The binder covered a helix and a neighbouring strand of a BON domain-containing protein from the Terrabacteria group. This surface offered a hydrophobic patch of phenylalanine, leucine and alanine, with an arginine at one end of the helix and a glutamate at the other.

Target sequence: MPNPRRLYTIRIAGRLGATALSAFPSMACELRGSETVLTGRLEDRSALFGVLAQIEALDLDLVELRCVGSRARSPESGHDHSPDCG

Starting minibinder: PSPRQIEEVIRVFRENGFEASLIVASEDGSLVLFRIIKGSRRYLLLLENDRHLYVWDMQKPKAYPIYESDEPNSLASISALRRALRRAVAELQ

The two are predicted to dock like this:
Amino acid sequence: MPNPRRLYTIRIAGRLGATALSAFPSMACELRGSETVLTGRLEDRSALFGVLAQIEALDLDLVELRCVGSRARSPESGHDHSPDCG
Amino acid sequence: PSPRQIEEVIRVFRENGFEASLIVASEDGSLVLFRIIKGSRRYLLLLENDRHLYVWDMQKPKAYPIYESDEPNSLASISALRRALRRAVAELQ
């Protein structure tokens, strides 16, 4: 069975220009210092692969990949954070 | 993923004439991405949740992996991982 949608954060070395960012329409972009952070909820593995493959096709330097599970944001009033990815 | 799993992926592909390197492993270990190259052919290999191994060909439609493992046991087991890897190599040959 497919996993629920997960939030992914992808950090890329370098500050991507508008042309490169247009290759990632499903991701929100934030420039942080010398890095670019892409964030988005991806529906399935094909969507994740599409983003990863585009990063590789553009020869971008992927430096961090993080998956933040939606269940880790439980309404437990912030007593315990258990990131869940996968 | 363990360092042994990462080393095994790289070792198996290199022994079969591929260049292989780690691109990134997610902080929680659920996603491990590798670059696999032979000549002008380029592939991405994803190890997901110690459960699934996928290979995509960068020169073909990206929605469809050219290999997906079907191992009954967790790929945290080196023997299961090695079997899946050898099948992946065979698919790329």

All structures were predicted, and every binding outcome was computed from them rather than measured. Substitutions always refer to the binder.

## Design 1

R35K, N49D and K62F were made in the starting design. Binder Arg35 had formed a salt bridge with target Glu56, Asn49 had grazed the target's tail, and Lys62 had rested on target Phe49 and Ala53.

Our model estimated that the set diminished binding. Lys35 kept the bridge, but Asp49 and Phe62 made no steady contact, and binder Met58 left target Ala53. Reduced packing on the helix was the likely cost.

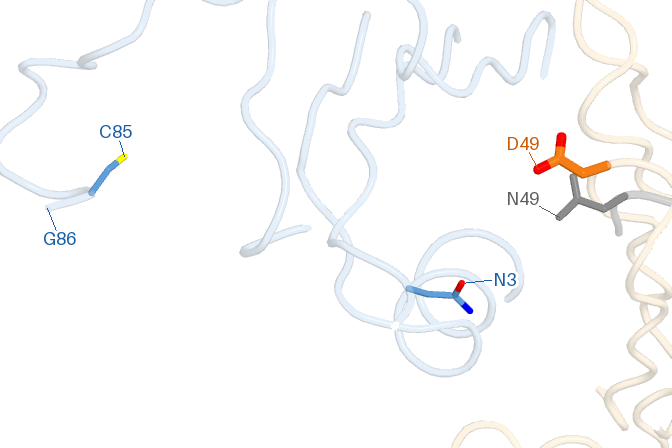
N49D near target Asn3, Cys85 and Gly86, with the old side chain gray, the new one orange and target residues blue. These views use one predicted model apiece and draw its polar contacts as dashes; only those that persist from model to model count as bonds in the text.

## Design 2

A25P and D28E changed residues with only glancing contacts, while L44Y replaced a leucine seated on target Phe49, Leu52, Ala53 and Glu56.

This variant was predicted to bind far more loosely. Tyr44 hydrogen-bonded to Glu56 but packed only against Leu52, and the pose shifted. The larger, more polar ring may have fitted poorly, though proline could also have distorted the binder's first strand.

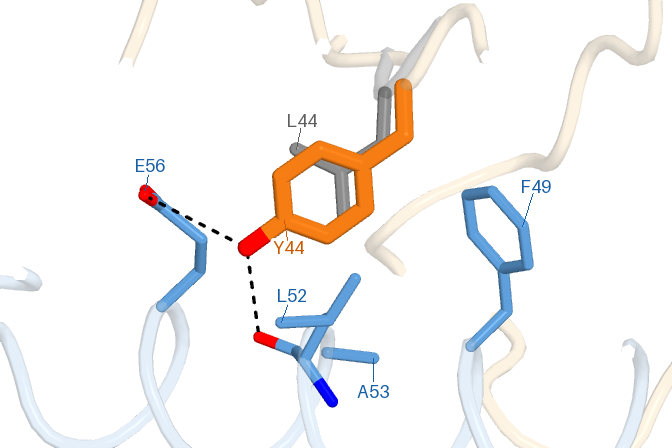
L44Y with target Phe49, Leu52, Ala53 and Glu56.

## Design 3

V24I, D28M and W56Q came next. Binder Val24 had lain against target Leu62, Glu64 and Leu65, and Trp56 against target Arg45 and Phe49; Asp28 had been peripheral.

With these applied, binding was expected to go down. Ile24 added target Val63 and Met28 reached target Arg71, but Gln56 retained only Phe49, and binder Ala63 lost its backbone hydrogen bond to target Ser46. Losing the broad indole plausibly outweighed the gains.

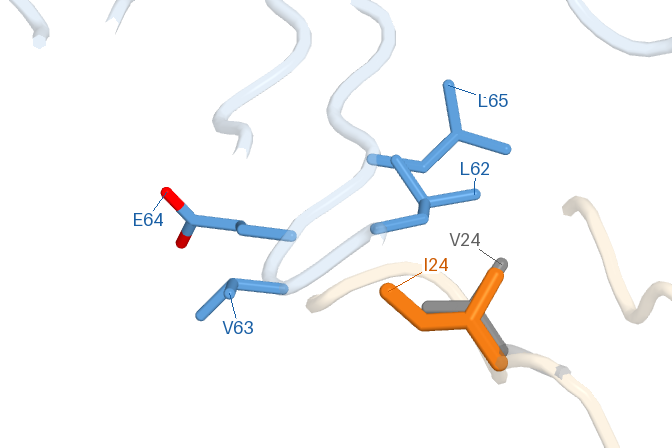
V24I with target Leu62, Val63, Glu64 and Leu65.

## Design 4

This design combined L31M, R42K and E48Y. Binder Leu31 had touched target Tyr8 and Leu65, Arg42 had brushed target Glu56, and Glu48 had paired with target Arg45.

The model estimated weaker binding. Met31 kept the leucine's partners, Lys42 had no lasting contact, and Tyr48 met target Gly86 instead of Arg45. Loss of the salt bridge was a likely cause.

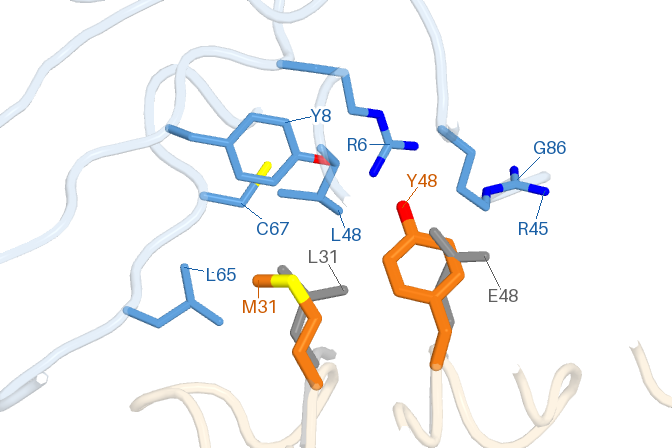
L31M and E48Y with target Tyr8, Arg45, Leu65 and Gly86.

## Design 5

S26Y, E27K and D28N altered one binder loop. Ser26 had touched target Leu65, Glu27 had sat near the like-charged target Glu64, and Asp28 had skimmed target Cys67 and Cys85.

The resulting binder was predicted to hold the target much more loosely. Tyr26 packed along target Glu64 to Arg66 and hydrogen-bonded to the arginine, while Lys27 hardly engaged Glu64. The pose shifted, perhaps to accommodate the tyrosine, and binder Trp56 lost target Arg45.

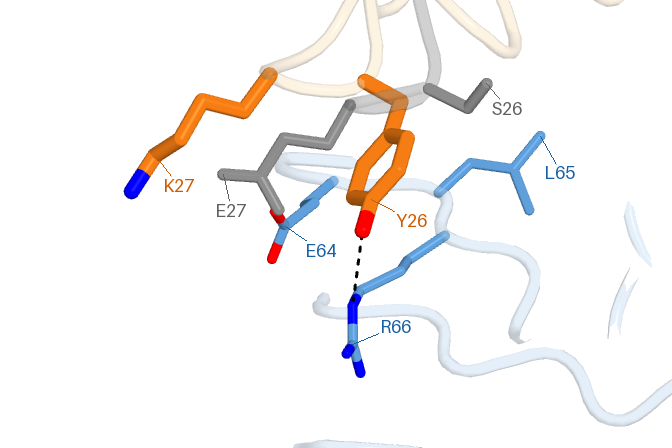
S26Y and E27K with target Glu64, Leu65 and Arg66.

## Design 6

D28N was joined by E48M and Y54R. Binder Glu48 and Tyr54 had both held target Arg45, by a salt bridge and a hydrogen bond respectively.

With these changes, computed binding fell sharply, and the binder could not be placed reliably. Removing a negative charge and adding a positive one probably made the site inhospitable to Arg45.

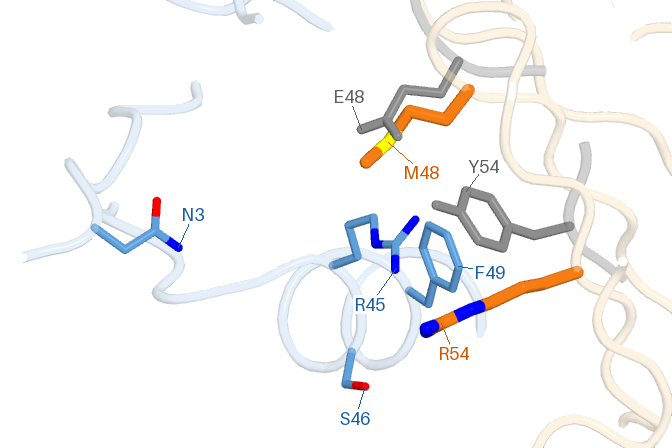
E48M and Y54R with target Arg45, Ser46 and Phe49.

## Design 7

N49M, Y54D and M58W replaced the peripheral Asn49, the tyrosine holding target Arg45, and a methionine lying on target Ala53, Glu56 and Ala57.

Our model estimated a large loss of binding. Yet Asp54 formed a salt bridge with Arg45, and Trp58 kept the methionine's partners while hydrogen-bonding to the Ala53 backbone. The contacts did not readily explain the drop, although the tyrosine's packing may have been missed.

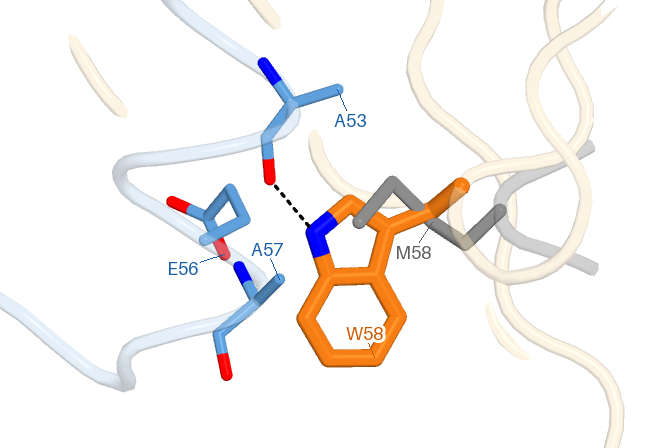
M58W with target Ala53, Glu56 and Ala57.

## Design 8

R35D, R42V and L46I were tried together. Binder Arg35 had bridged to target Glu56, Arg42 had grazed it, and Leu46 had lightly touched target Leu48.

The prediction was for much looser binding, with no dependable pose. Removing both arginines and introducing an aspartate probably turned attraction to Glu56 into repulsion.

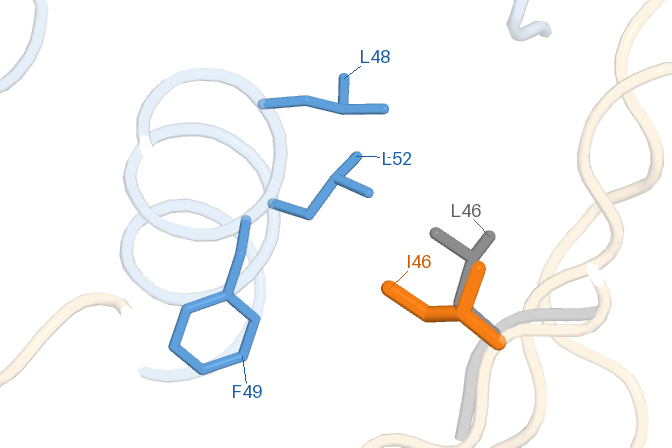
L46I laid onto the earlier design's pose, with target Leu48, Phe49 and Leu52.

## Design 9

H52N, A63I and N73E followed. Binder His52 and Asn73 had lacked steady contacts, while the Ala63 backbone had hydrogen-bonded to target Ser46.

With these applied, predicted binding went up, and this design replaced the start as the running best. Ile63 packed against target Arg45, Ser46 and Phe49, and binder Leu46 and Tyr54 also closed onto Phe49. Asn52 only brushed Arg45, and Glu73 stayed clear. Better burial of the phenylalanine was a plausible reason, though no substitution was tested alone.

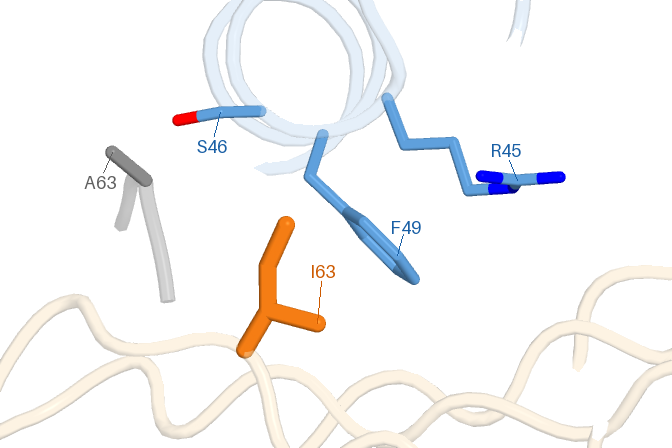
A63I with target Arg45, Ser46 and Phe49, the old binder laid onto the new pose.

## Design 10

V24I, S26A and E68T were added to design 9. Binder Val24 and Ser26 had lain on the target strand, and Glu68 had grazed target Arg45.

The model estimated greatly diminished binding. Ile24 again added target Val63, Ala26 kept target Leu65, and Thr68 made no steady contact. Indirect losses may have mattered: binder Glu27 lost a salt bridge to target Arg66, while Leu44 and Tyr54 left target Leu52 and Phe49 respectively.

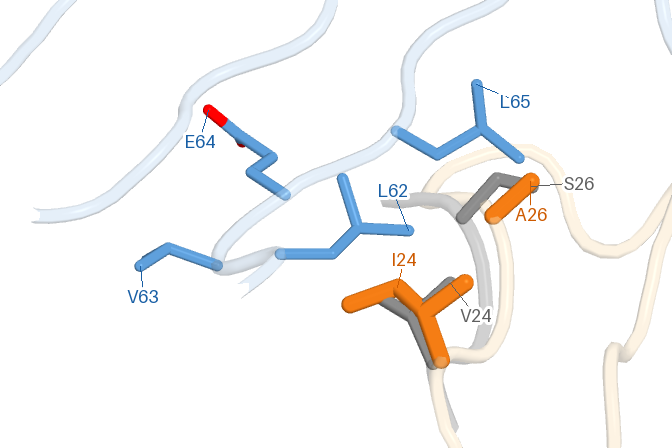
V24I and S26A with target Leu62, Val63, Glu64 and Leu65.

## Design 11

This design carried I23M, S30F and E48I. Binder Ile23 had leaned on target Glu56, Ser30 had lacked a steady partner, and Glu48 had bridged to target Arg45.

It was predicted to bind far more loosely than the running best, and its placement was uncertain. Isoleucine could not balance the arginine's charge, which probably contributed.

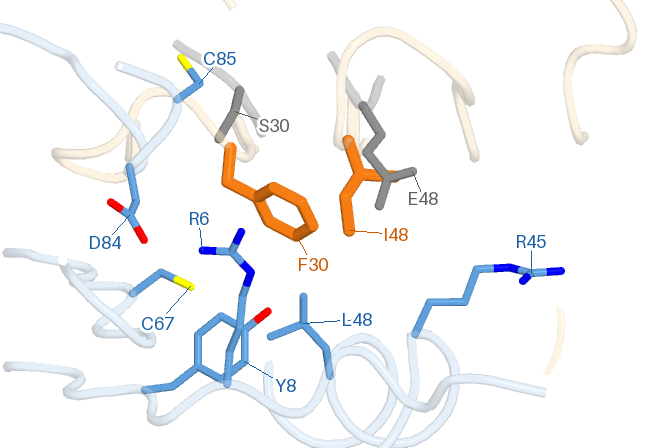
S30F and E48I with target Arg6, Tyr8, Arg45 and Cys67.

## Design 12

L31Q replaced a leucine that in the running best touched target Leu48 and Leu65. S79E and E91I changed binder helix positions without steady target contacts.

With all three applied, modelled binding rose, and they were carried forward in the new running best. Gln31 kept Leu65, while Glu79 and Ile91 stayed off the target. Binder Val24 gained target Val63, Glu27 a backbone hydrogen bond with target Glu64, and Trp56 a contact with target Ser46. Binder Val24, Ser26 and Glu27 all released Leu65. This resettling along the strand may have helped, but the contacts gave no clear explanation.

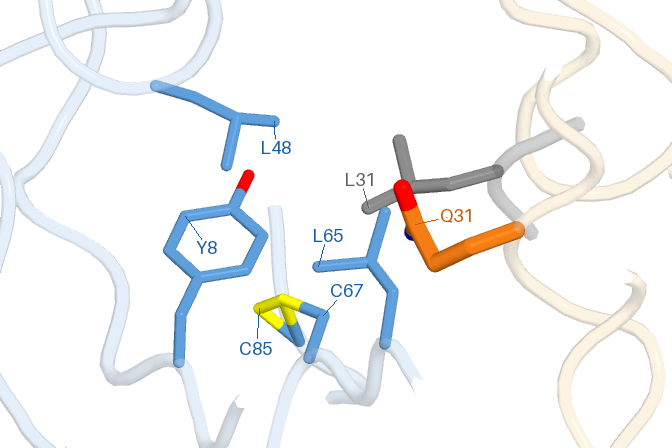
L31Q with target Tyr8, Leu48 and Leu65.

## Design 13

L33M, E48I and Y54L were made in design 12. Binder Leu33 had rested on target Leu52, and Glu48 and Tyr54 had held target Arg45, with the tyrosine also covering target Phe49.

Our model estimated much weaker binding and found no reliable pose. Two aliphatic replacements presumably left Arg45 without its polar partners.

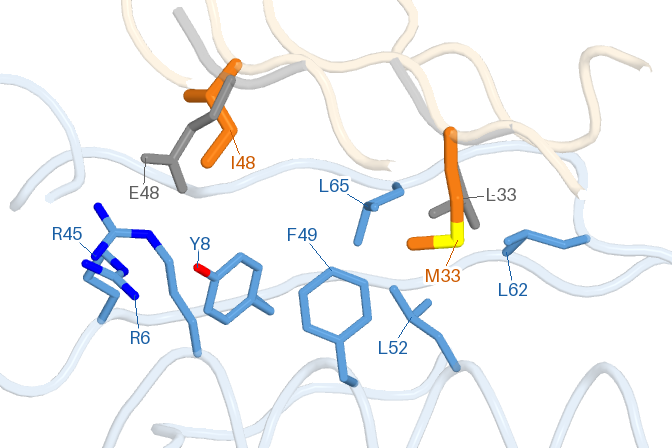
L33M and E48I laid onto the earlier design's pose, with target Arg45, Phe49 and Leu52.

## Design 14

A25V, L33N and Y54R replaced an alanine skimming target Glu64, the leucine on target Leu52, and the tyrosine on target Arg45 and Phe49.

This binder was predicted to attach far more loosely, in no well-defined position. Asparagine probably suited the hydrophobic patch poorly, and Arg54 may have repelled Arg45.

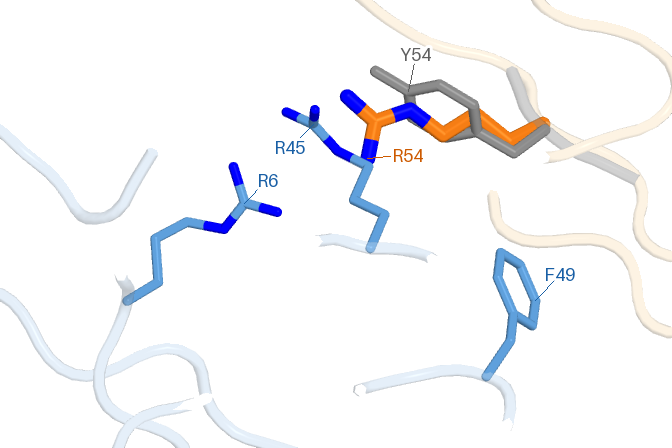
Y54R laid onto the earlier design's pose, with target Arg6, Arg45 and Phe49.

## Design 15

V24A, E27D and Y54N each shortened a side chain. Binder Val24 had packed along target Leu62 to Glu64, Glu27 had made a backbone hydrogen bond with Glu64, and Tyr54 had spanned target Arg45 and Phe49.

With these applied, expected binding dropped steeply, and no trustworthy pose emerged. The smaller residues may have left gaps over both strand and helix.

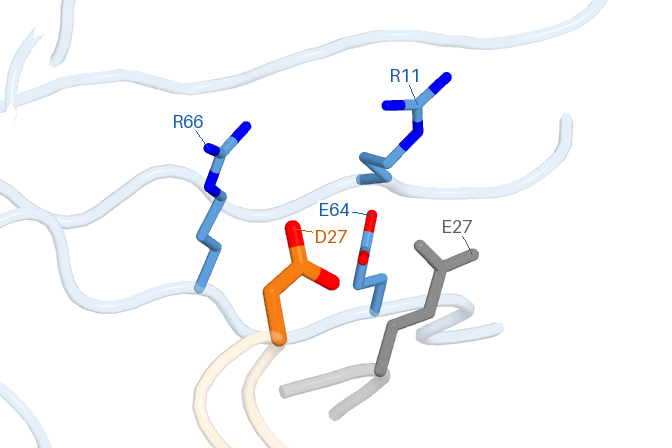
E27D with target Arg11, Glu64 and Arg66.

## Design 16

N52R, W56Y and I63L were combined. Binder Asn52 had brushed target Arg45, Trp56 had covered target Ser46 and Phe49, and Ile63 had touched Arg45 and Phe49.

The model estimated sharply diminished binding and could not settle on a pose. Arg52 may have repelled Arg45, or packing around Phe49 may have depended on exact side-chain shapes.

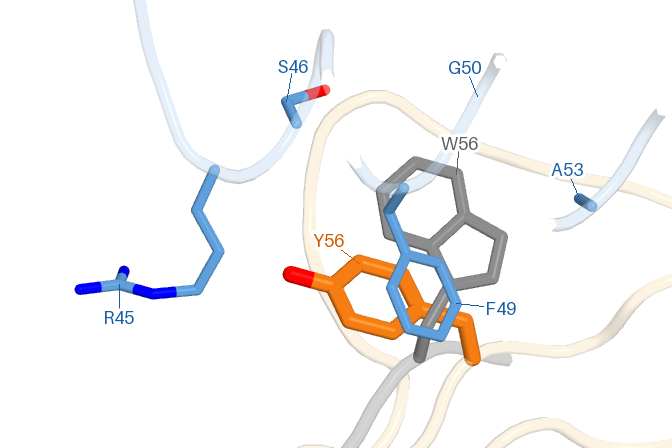
W56Y with target Arg45, Ser46, Phe49 and Ala53.

## The overall best and what the target favored

Design 12 was the overall best, carrying H52N, A63I, N73E, L31Q, S79E and E91I. It was predicted to bind far better than the start, with a confidently modelled interface.

Final sequence: PSPRQIEEVIRVFRENGFEASLIVASEDGSQVLFRIIKGSRRYLLLLENDRNLYVWDMQKPKIYPIYESDEPESLASIEALRRALRRAVAILQ

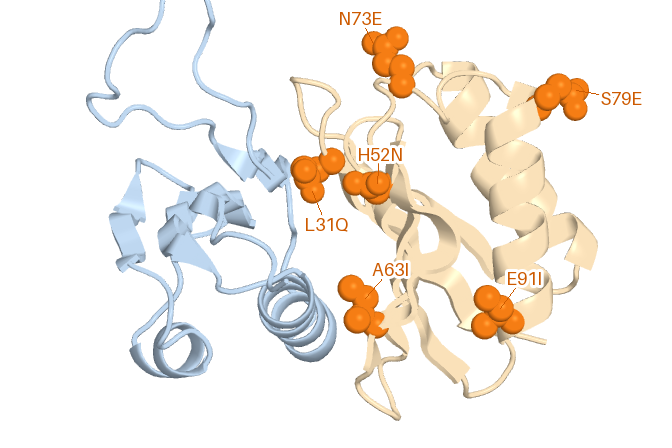
The whole final complex, with the target pale blue, the binder pale orange and side chains differing from the start as orange spheres.

Because substitutions came in threes, preferences at single positions remained inferences. The predictions favored close hydrophobic packing around target Phe49 by binder Leu44, Leu46, Tyr54, Trp56 and Ile63, extended by Leu33 on target Leu52 and Met58 on target Ala53. Along the target strand, they favored binder Ile23 and Val24, a backbone hydrogen bond from Glu27, and accepted a polar Gln31.

They also favored complementary partners at both ends of the helix: binder Glu48 and the ring and hydroxyl of Tyr54 for target Arg45, and a positive residue at binder position 35 for target Glu56. Every design that replaced Glu48 or Tyr54 was predicted to bind worse. The predictions argued against like charges facing Arg45 or Glu56, bulky rings at binder positions 26 and 44, and even modest reshaping of Val24 or the cluster around Phe49.